Designing a minibinder against a Vibrio HEPN domain-containing protein

The target was a HEPN domain-containing protein from Vibrio, with this sequence: MINKQFDDMSVNPRYWQNKSRDLFRSARVLWKAMKEDSSLSVSCYATYKMLMGMSFEALLKGLLISSQEVAISDLATHNLVELAKDSGLNLTKNENKIFTVLTDYILWAGKYPIPKNSRQLQQHRTTTSVTEQRKVKFGDLDVNEPNGALDFDNLKPMWLKISKMY

The starting binder had this sequence: SIKRIARYLVHAFRFLPPEELKKFLEEVLKQMGIKDDDEIRRLAEEVVEIYENDRAEAAEAFIEFLKHLEAR

Modelled complex:
Amino acid sequence: MINKQFDDMSVNPRYWQNKSRDLFRSARVLWKAMKEDSSLSVSCYATYKMLMGMSFEALLKGLLISSQEVAISDLATHNLVELAKDSGLNLTKNENKIFTVLTDYILWAGKYPIPKNSRQLQQHRTTTSVTEQRKVKFGDLDVNEPNGALDFDNLKPMWLKISKMY
Amino acid sequence: SIKRIARYLVHAFRFLPPEELKKFLEEVLKQMGIKDDDEIRRLAEEVVEIYENDRAEAAEAFIEFLKHLEAR
């Protein structure tokens, strides 16, 4: 019973798409709360990005399963850029940057305060800056502000596009 | 106005280390009209102390303080 249920679920891309949709909806709930409450916008942002990243991961793995026979080892990666490439997507430059940032949130940035080493931290800061931030002047300071690239309303079209490829 | 700088505030409390946050908060306080440098420094230090324990509480406290300043 359980072995057959596992086997049936493992080859059905719809289970992966449904899991992705659950994560996508969870991220939307957080996003709405963050828009209404500045303290939640601070404390929940990393978790929001992690949920969006995990949603894309599940979506791309299901797409990979739907388009070809895959080994279980092909599903072990968390790298969204690799999964997108293997699934046949041609990512724009901006989409590539977004998936690079979200991959970090799946791997560590959504769960832990630091990665394994300082090089990974530096790379994350650089990738985040070029992907989701814009430099502006504020008085005598150079500061960063969000550029909207990781906003839910900007990520939703990407999610819908991939979901329609099933 | 606070609305205009809200995006900078949220970004700062999300990402800045304490030393950079202190400088940012001092600049915000100057922009909001506080002239006494000692008061600016003390207020920024108080917010950073909260921040080191709870970033979200620090953001909430500072934003509420700015709303109070704007109302006077």

Every structure and every effect on binding described here was a computed prediction, not a measurement.

The first design, F15L+Q31R, ranked lower than the starting binder, which served as the reference. In the binder's first helix, F15 had rested against the target's Y45 and T128, whereas leucine found no lasting partner. In the second helix, R31 lay against the target's F138 just as glutamine had. Losing the aromatic ring's contacts was the likelier cause, though the two replacements were not tested separately.

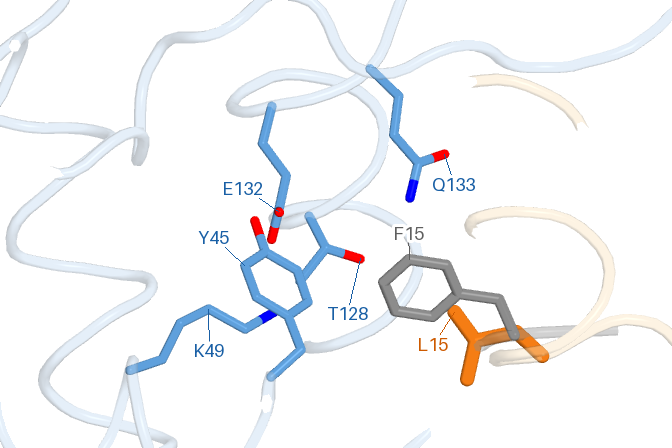
F15L near the target's Y45 and T128, with the old side chain in gray, the new one in orange and target residues in blue. Only one of the repeated predictions is pictured each time, with dashes for its possible hydrogen bonds; a bond that most other predictions lack is treated as absent in the text.

R14H+F15Q also scored below the reference. The binder's R14 had hydrogen-bonded to the target's S41, including its backbone, while leaning on Y45. The shorter histidine did neither and only grazed the target's A46. Q15 traded the target's Y45 and T128 for contact with R125, including a backbone hydrogen bond. That new bond apparently could not make up for what the two neighbors had given up.

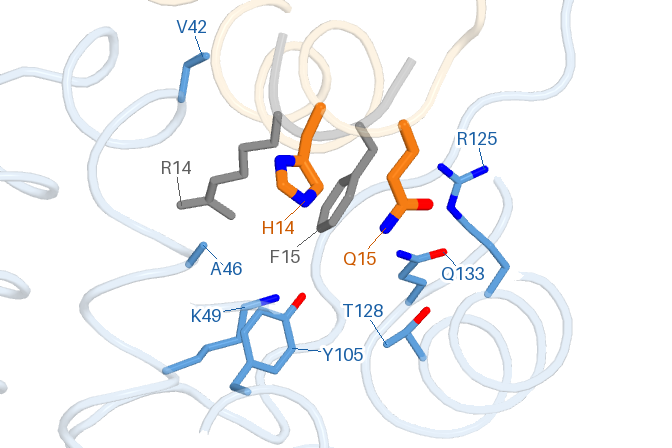
R14H+F15Q, shown with the target's V42, A46, R125 and T128.

E27Q+V28T+A56M+A59Q ranked far lower. In the binder's second helix, E27 had covered the target's F138, G139 and L141, and V28 had also met F138. In the fourth helix, A56 had sat against the target's S39, and A59 had brushed V42. The new binder could not be placed reliably on the target, so there were no new contacts to interpret and no single replacement to blame.

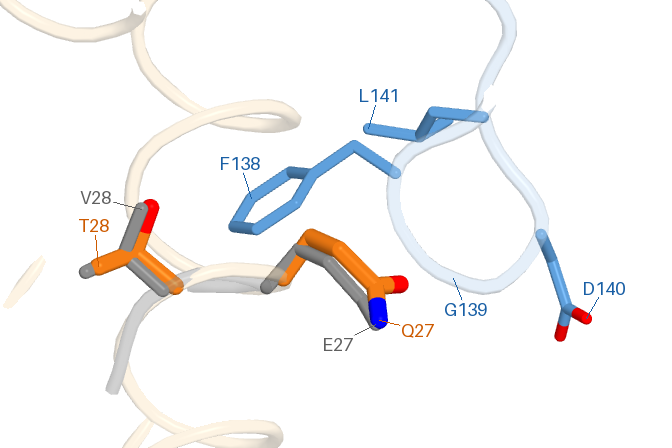
E27Q+V28T beside the target's F138, G139, D140 and L141.

With H11Q+R14Q+K23Y+A56H, the design scored below the reference. The binder's H11 had lain against the target's Q133 and N144, R14 had bonded to S41, K23 had just reached L141, and A56 had met S39. Again the binder's position was uncertain, and what the new side chains did remained unknown.

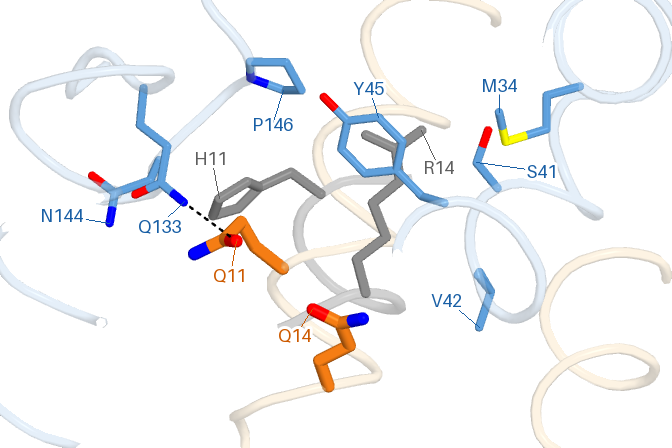
H11Q+R14Q, with the target's S41, Y45, Q133 and N144.

Y8I ranked higher and became the reference. Tyrosine, in the binder's first helix, had spread over the target's V136, F138, V143 and E145, while isoleucine kept only the two valines. Here a lone replacement helped despite touching less of the target. One reading is that a compact, nonpolar side chain suited this hydrophobic strand surface better than a large ring bearing a hydroxyl.

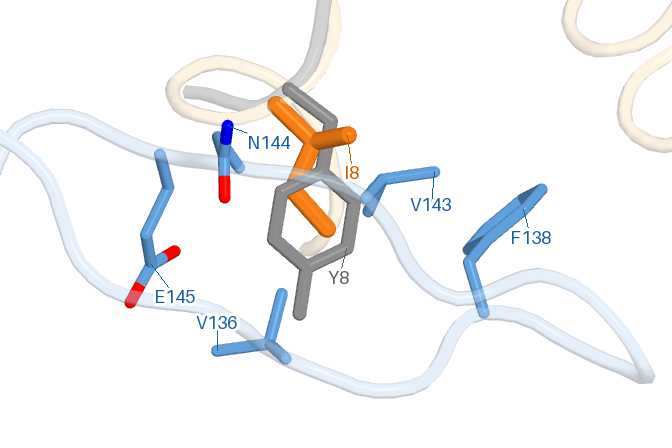
Y8I against the target's V136, F138, V143 and E145.

V10I+H11E scored above that reference and took its place. Both positions lay in the binder's first helix. I10 touched the target's S41, as valine had. E11 preserved the hydrogen bond that histidine had been making to the target's Q133, kept its contacts with N144 and E145, and extended to P146, although it brought a negative charge near E132. The binder's E60 also came against the target's S39. The broader fit may have outweighed the repulsion, but the credit belonged to the pair.

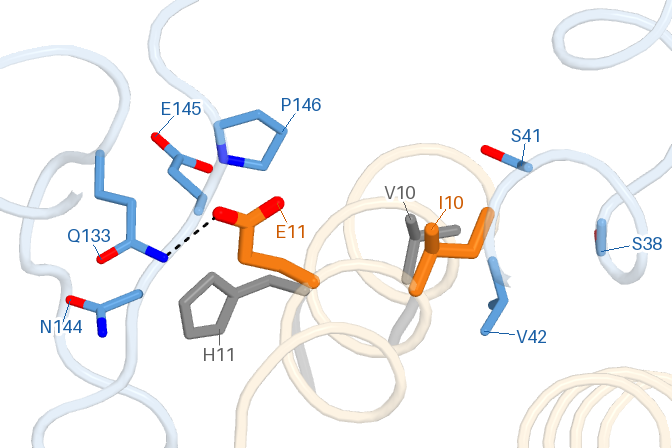
V10I+H11E, with the target's S41, Q133, N144, E145 and P146.

R14I+A56L fell far below the reference. The binder's I14 still touched the target's S41 and Y45, but a hydrocarbon side chain could not supply arginine's hydrogen bonds. L56 reached the target's L40 as well as S39, while the binder's F15 lost Y45 and E60 lost S39. The missing bonds, the added bulk at 56, or both could have been responsible.

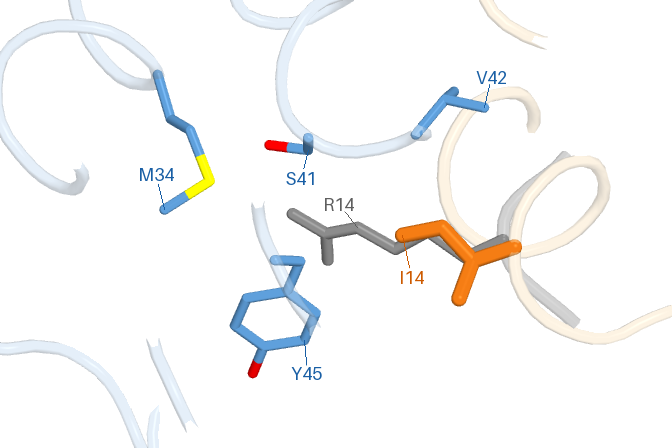
R14I beside the target's M34, S41, V42 and Y45.

I63L ranked level with the reference and was not kept. At this spot in the binder's fourth helix, either side chain only skimmed the target's S38. The binder's E60 slipped off the target's S39 without evident cost. Exchanging two similar residues at the edge of the interface seemed to matter little.

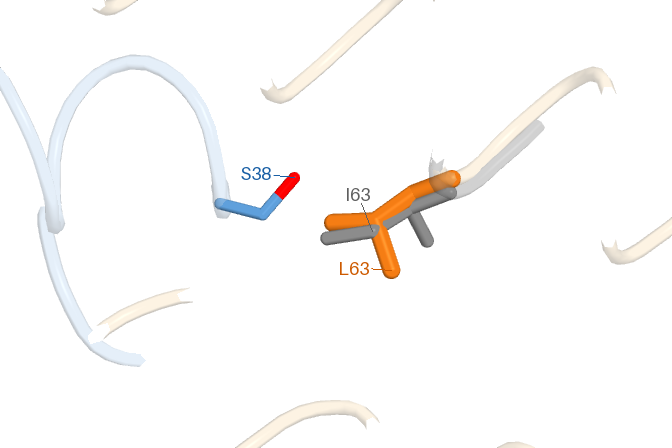
I63L next to the target's S38.

A56S scored below the reference. The binder's alanine had simply rested on the target's S39, and serine added a hydrogen bond to it and a contact with V42. Those gains did not explain the drop. Possibly the site favored a very small side chain without a polar group, since a hydroxyl must shed water to enter an interface and a new bond does not always repay that cost.

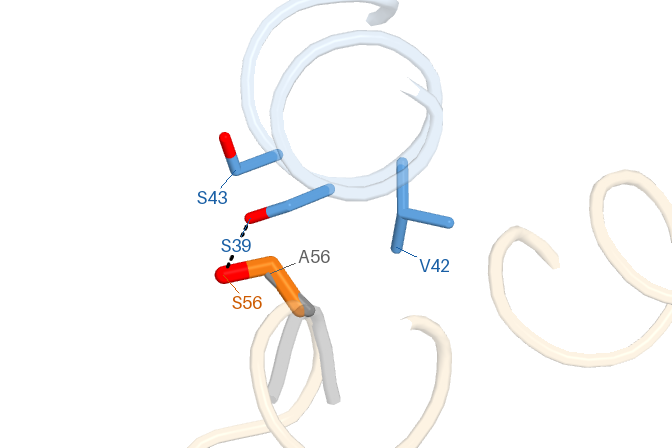
A56S among the target's S39, V42 and S43.

R4K+E11Y+F13L+A56V ranked much lower. Neither residue at binder position 4 held a stable contact, and L13 met the target's V42 as phenylalanine had. Y11 kept the hydrogen bond to the target's Q133 and the contact with P146 but let go of N144 and E145. V56 added the target's V42 to S39, while the binder's R7, I10 and E60 each lost a partner. A poorer fit at 11 or crowding at 56 was plausible, but neither was isolated.

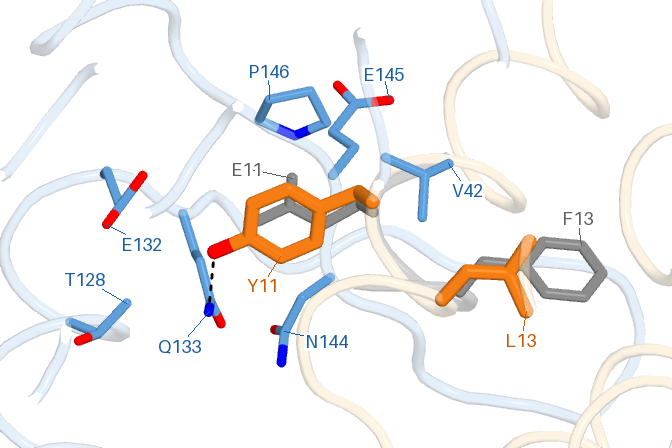
E11Y+F13L, with the target's V42, Q133, N144, E145 and P146.

L16A+F24I+A56G+E60K ranked higher, and all four replacements were carried into the new reference. Binder position 16, in a loop, had no settled target contact before or after. F24, in the second helix, had touched the target's F138, L141 and V143. Isoleucine kept only V143, and the binder's I8 now reached F138.

In the binder's fourth helix, G56 only brushed the target's S39 and V42, while K60 stayed against S39 and formed a salt bridge with D37. The binder's I10 also gained the target's V42. Putting a positive charge opposite an aspartate made chemical sense, and smaller side chains may have let the surfaces settle together, but the individual contributions were unknown.

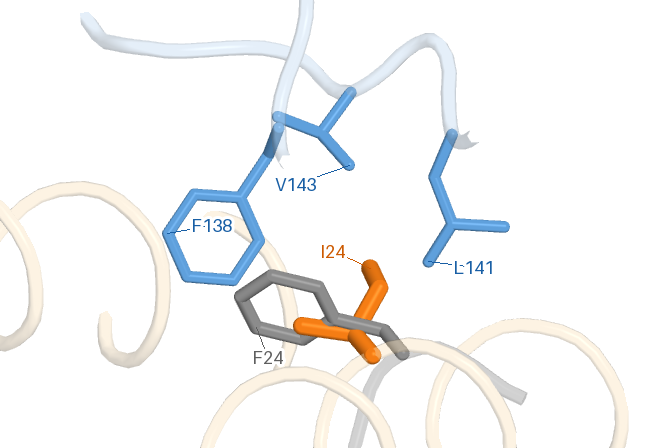
F24I facing the target's F138, L141 and V143.

Q31W scored about even with the reference, which stayed in place. Tryptophan, in the binder's second helix, lay against the target's F138 as glutamine had, while the binder's I8 lost its contact with that ring. The larger aromatic surface brought no net benefit.

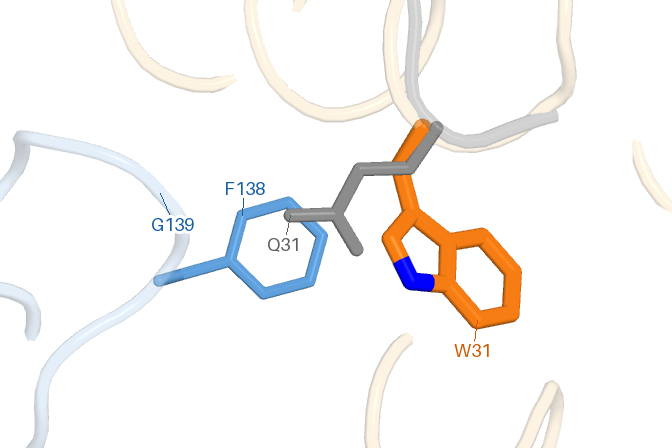
Q31W near the target's F138 and G139.

E11D left the ranking essentially unchanged and was set aside. The binder's aspartate kept the hydrogen bond to the target's Q133 and the contacts with N144, E145 and P146, and being shorter, it no longer sat close to E132. Meanwhile the binder's I10 moved from the target's S41 and V42 to S38, and a salt bridge that R4 had by then formed with the target's E145 disappeared. Any relief from repulsion may have been offset by these shifts.

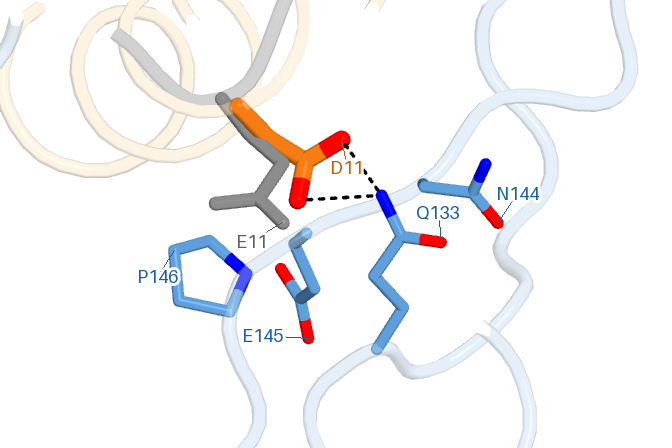
D11 in place of E11, with the target's Q133, N144, E145 and P146.

E11Y+Q31L ranked lower than the reference. The binder's Y11 hydrogen-bonded to both E132 and Q133 of the target but lost E145, and L31 kept the contact with F138. Elsewhere, the binder's I10 came off the target's V42, and F15 came off T128. Tyrosine's bulk may have disturbed its neighbors along the helix, which would fit the earlier design containing it, although it was never tried alone.

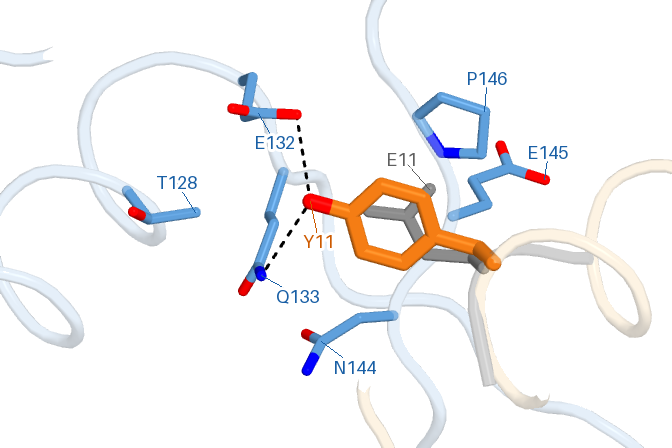
E11Y beside the target's E132, Q133, N144 and P146.

R7E scored on a par with the reference and was not adopted. Arginine, in the binder's first helix, had formed a salt bridge with the target's E145 while sitting near the positive R134. Glutamate had neither interaction and rested on the target's P146. The attraction and repulsion may have roughly cancelled, leaving little to lose by reversing the charge.

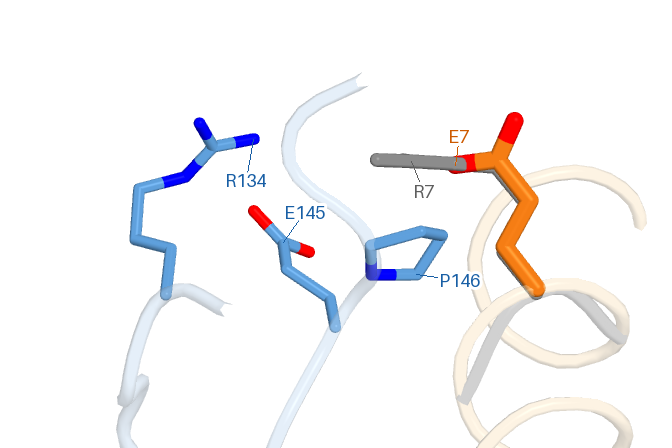
R7E among the target's R134, E145 and P146.

R4K+F15I+E27Y+R55F scored far below the reference. The binder's K4 preserved the salt bridge with the target's E145. I15, however, left the target's Y45 and T128 and made only glancing contact with R125, Q133 and N144. Y27 stayed on the target's F138 and G139 and bonded to the G139 backbone, but lost L141. F55, in the fourth helix, hardly reached the target's V42, where arginine had rested. Losing the ring at 15 again coincided with a decline, though the other replacements could have contributed.

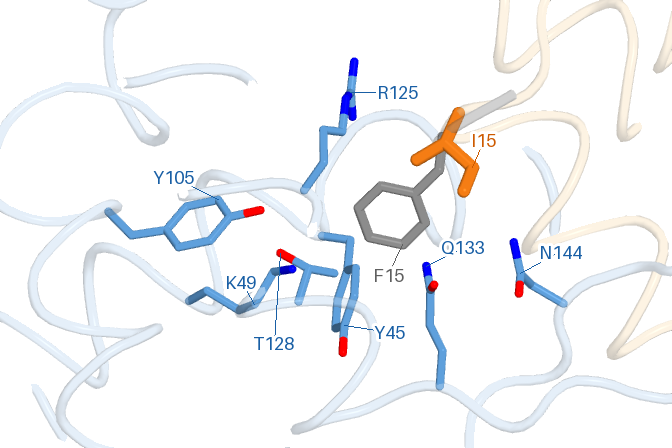
F15I with the target's Y45, R125, T128, Q133 and N144.

F15Y+R55P ranked alongside the reference and was not retained. The binder's Y15 kept the target's T128 and exchanged the Y45 contact for a hydrogen bond to K49, while P55 only grazed V42. This was the one design that altered position 15 without ranking lower, and the one that kept a ring there, which suggested that aromatic character mattered.

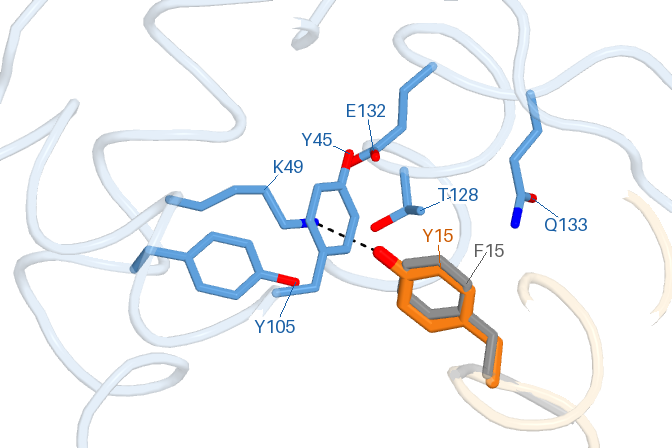
F15Y near the target's Y45, K49 and T128.

The best design overall therefore carried Y8I+V10I+H11E+L16A+F24I+A56G+E60K. It ranked far higher than the starting binder, and its interface was predicted with confidence. Its sequence was: SIKRIARILIEAFRFAPPEELKKILEEVLKQMGIKDDDEIRRLAEEVVEIYENDRGEAAKAFIEFLKHLEAR

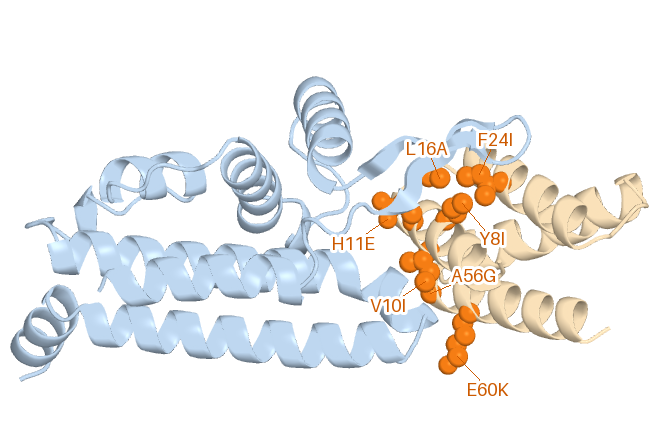
The whole final complex, with the target in pale blue, the binder in pale orange and side chains that differ from the start as orange spheres.

On the target's strands, the predictions favored mostly nonpolar cover for F138, L141 and V143, supplied by the binder's I5, I8, I24 and V28, with K23, E27 and Q31 alongside. Isoleucine in place of tyrosine at 8 was the clearest single gain. Binder position 11 did well with an acidic residue, glutamate or aspartate, bonding to the target's Q133 and lying along N144 to P146. The binder's R4 and R7 paired with the target's E145, although R7 proved replaceable.

On the target's helices, the predictions favored keeping the binder's R14 for its hydrogen bonds to S41, and an aromatic ring at 15 beside Y45 and T128, though both lessons rested on combined replacements. The binder's I10, F13 and R55 surrounded the target's V42. Facing the target's S39 and D37, the best arrangement had glycine at 56 and lysine at 60.

The predictions counseled against anything larger than alanine at binder position 56, tyrosine at 11, and giving up R14 or the ring at 15. They also gave little reason to add contacts for their own sake, since an extra hydrogen bond accompanied a lower rank at 56 and a smaller footprint accompanied a higher one at 8.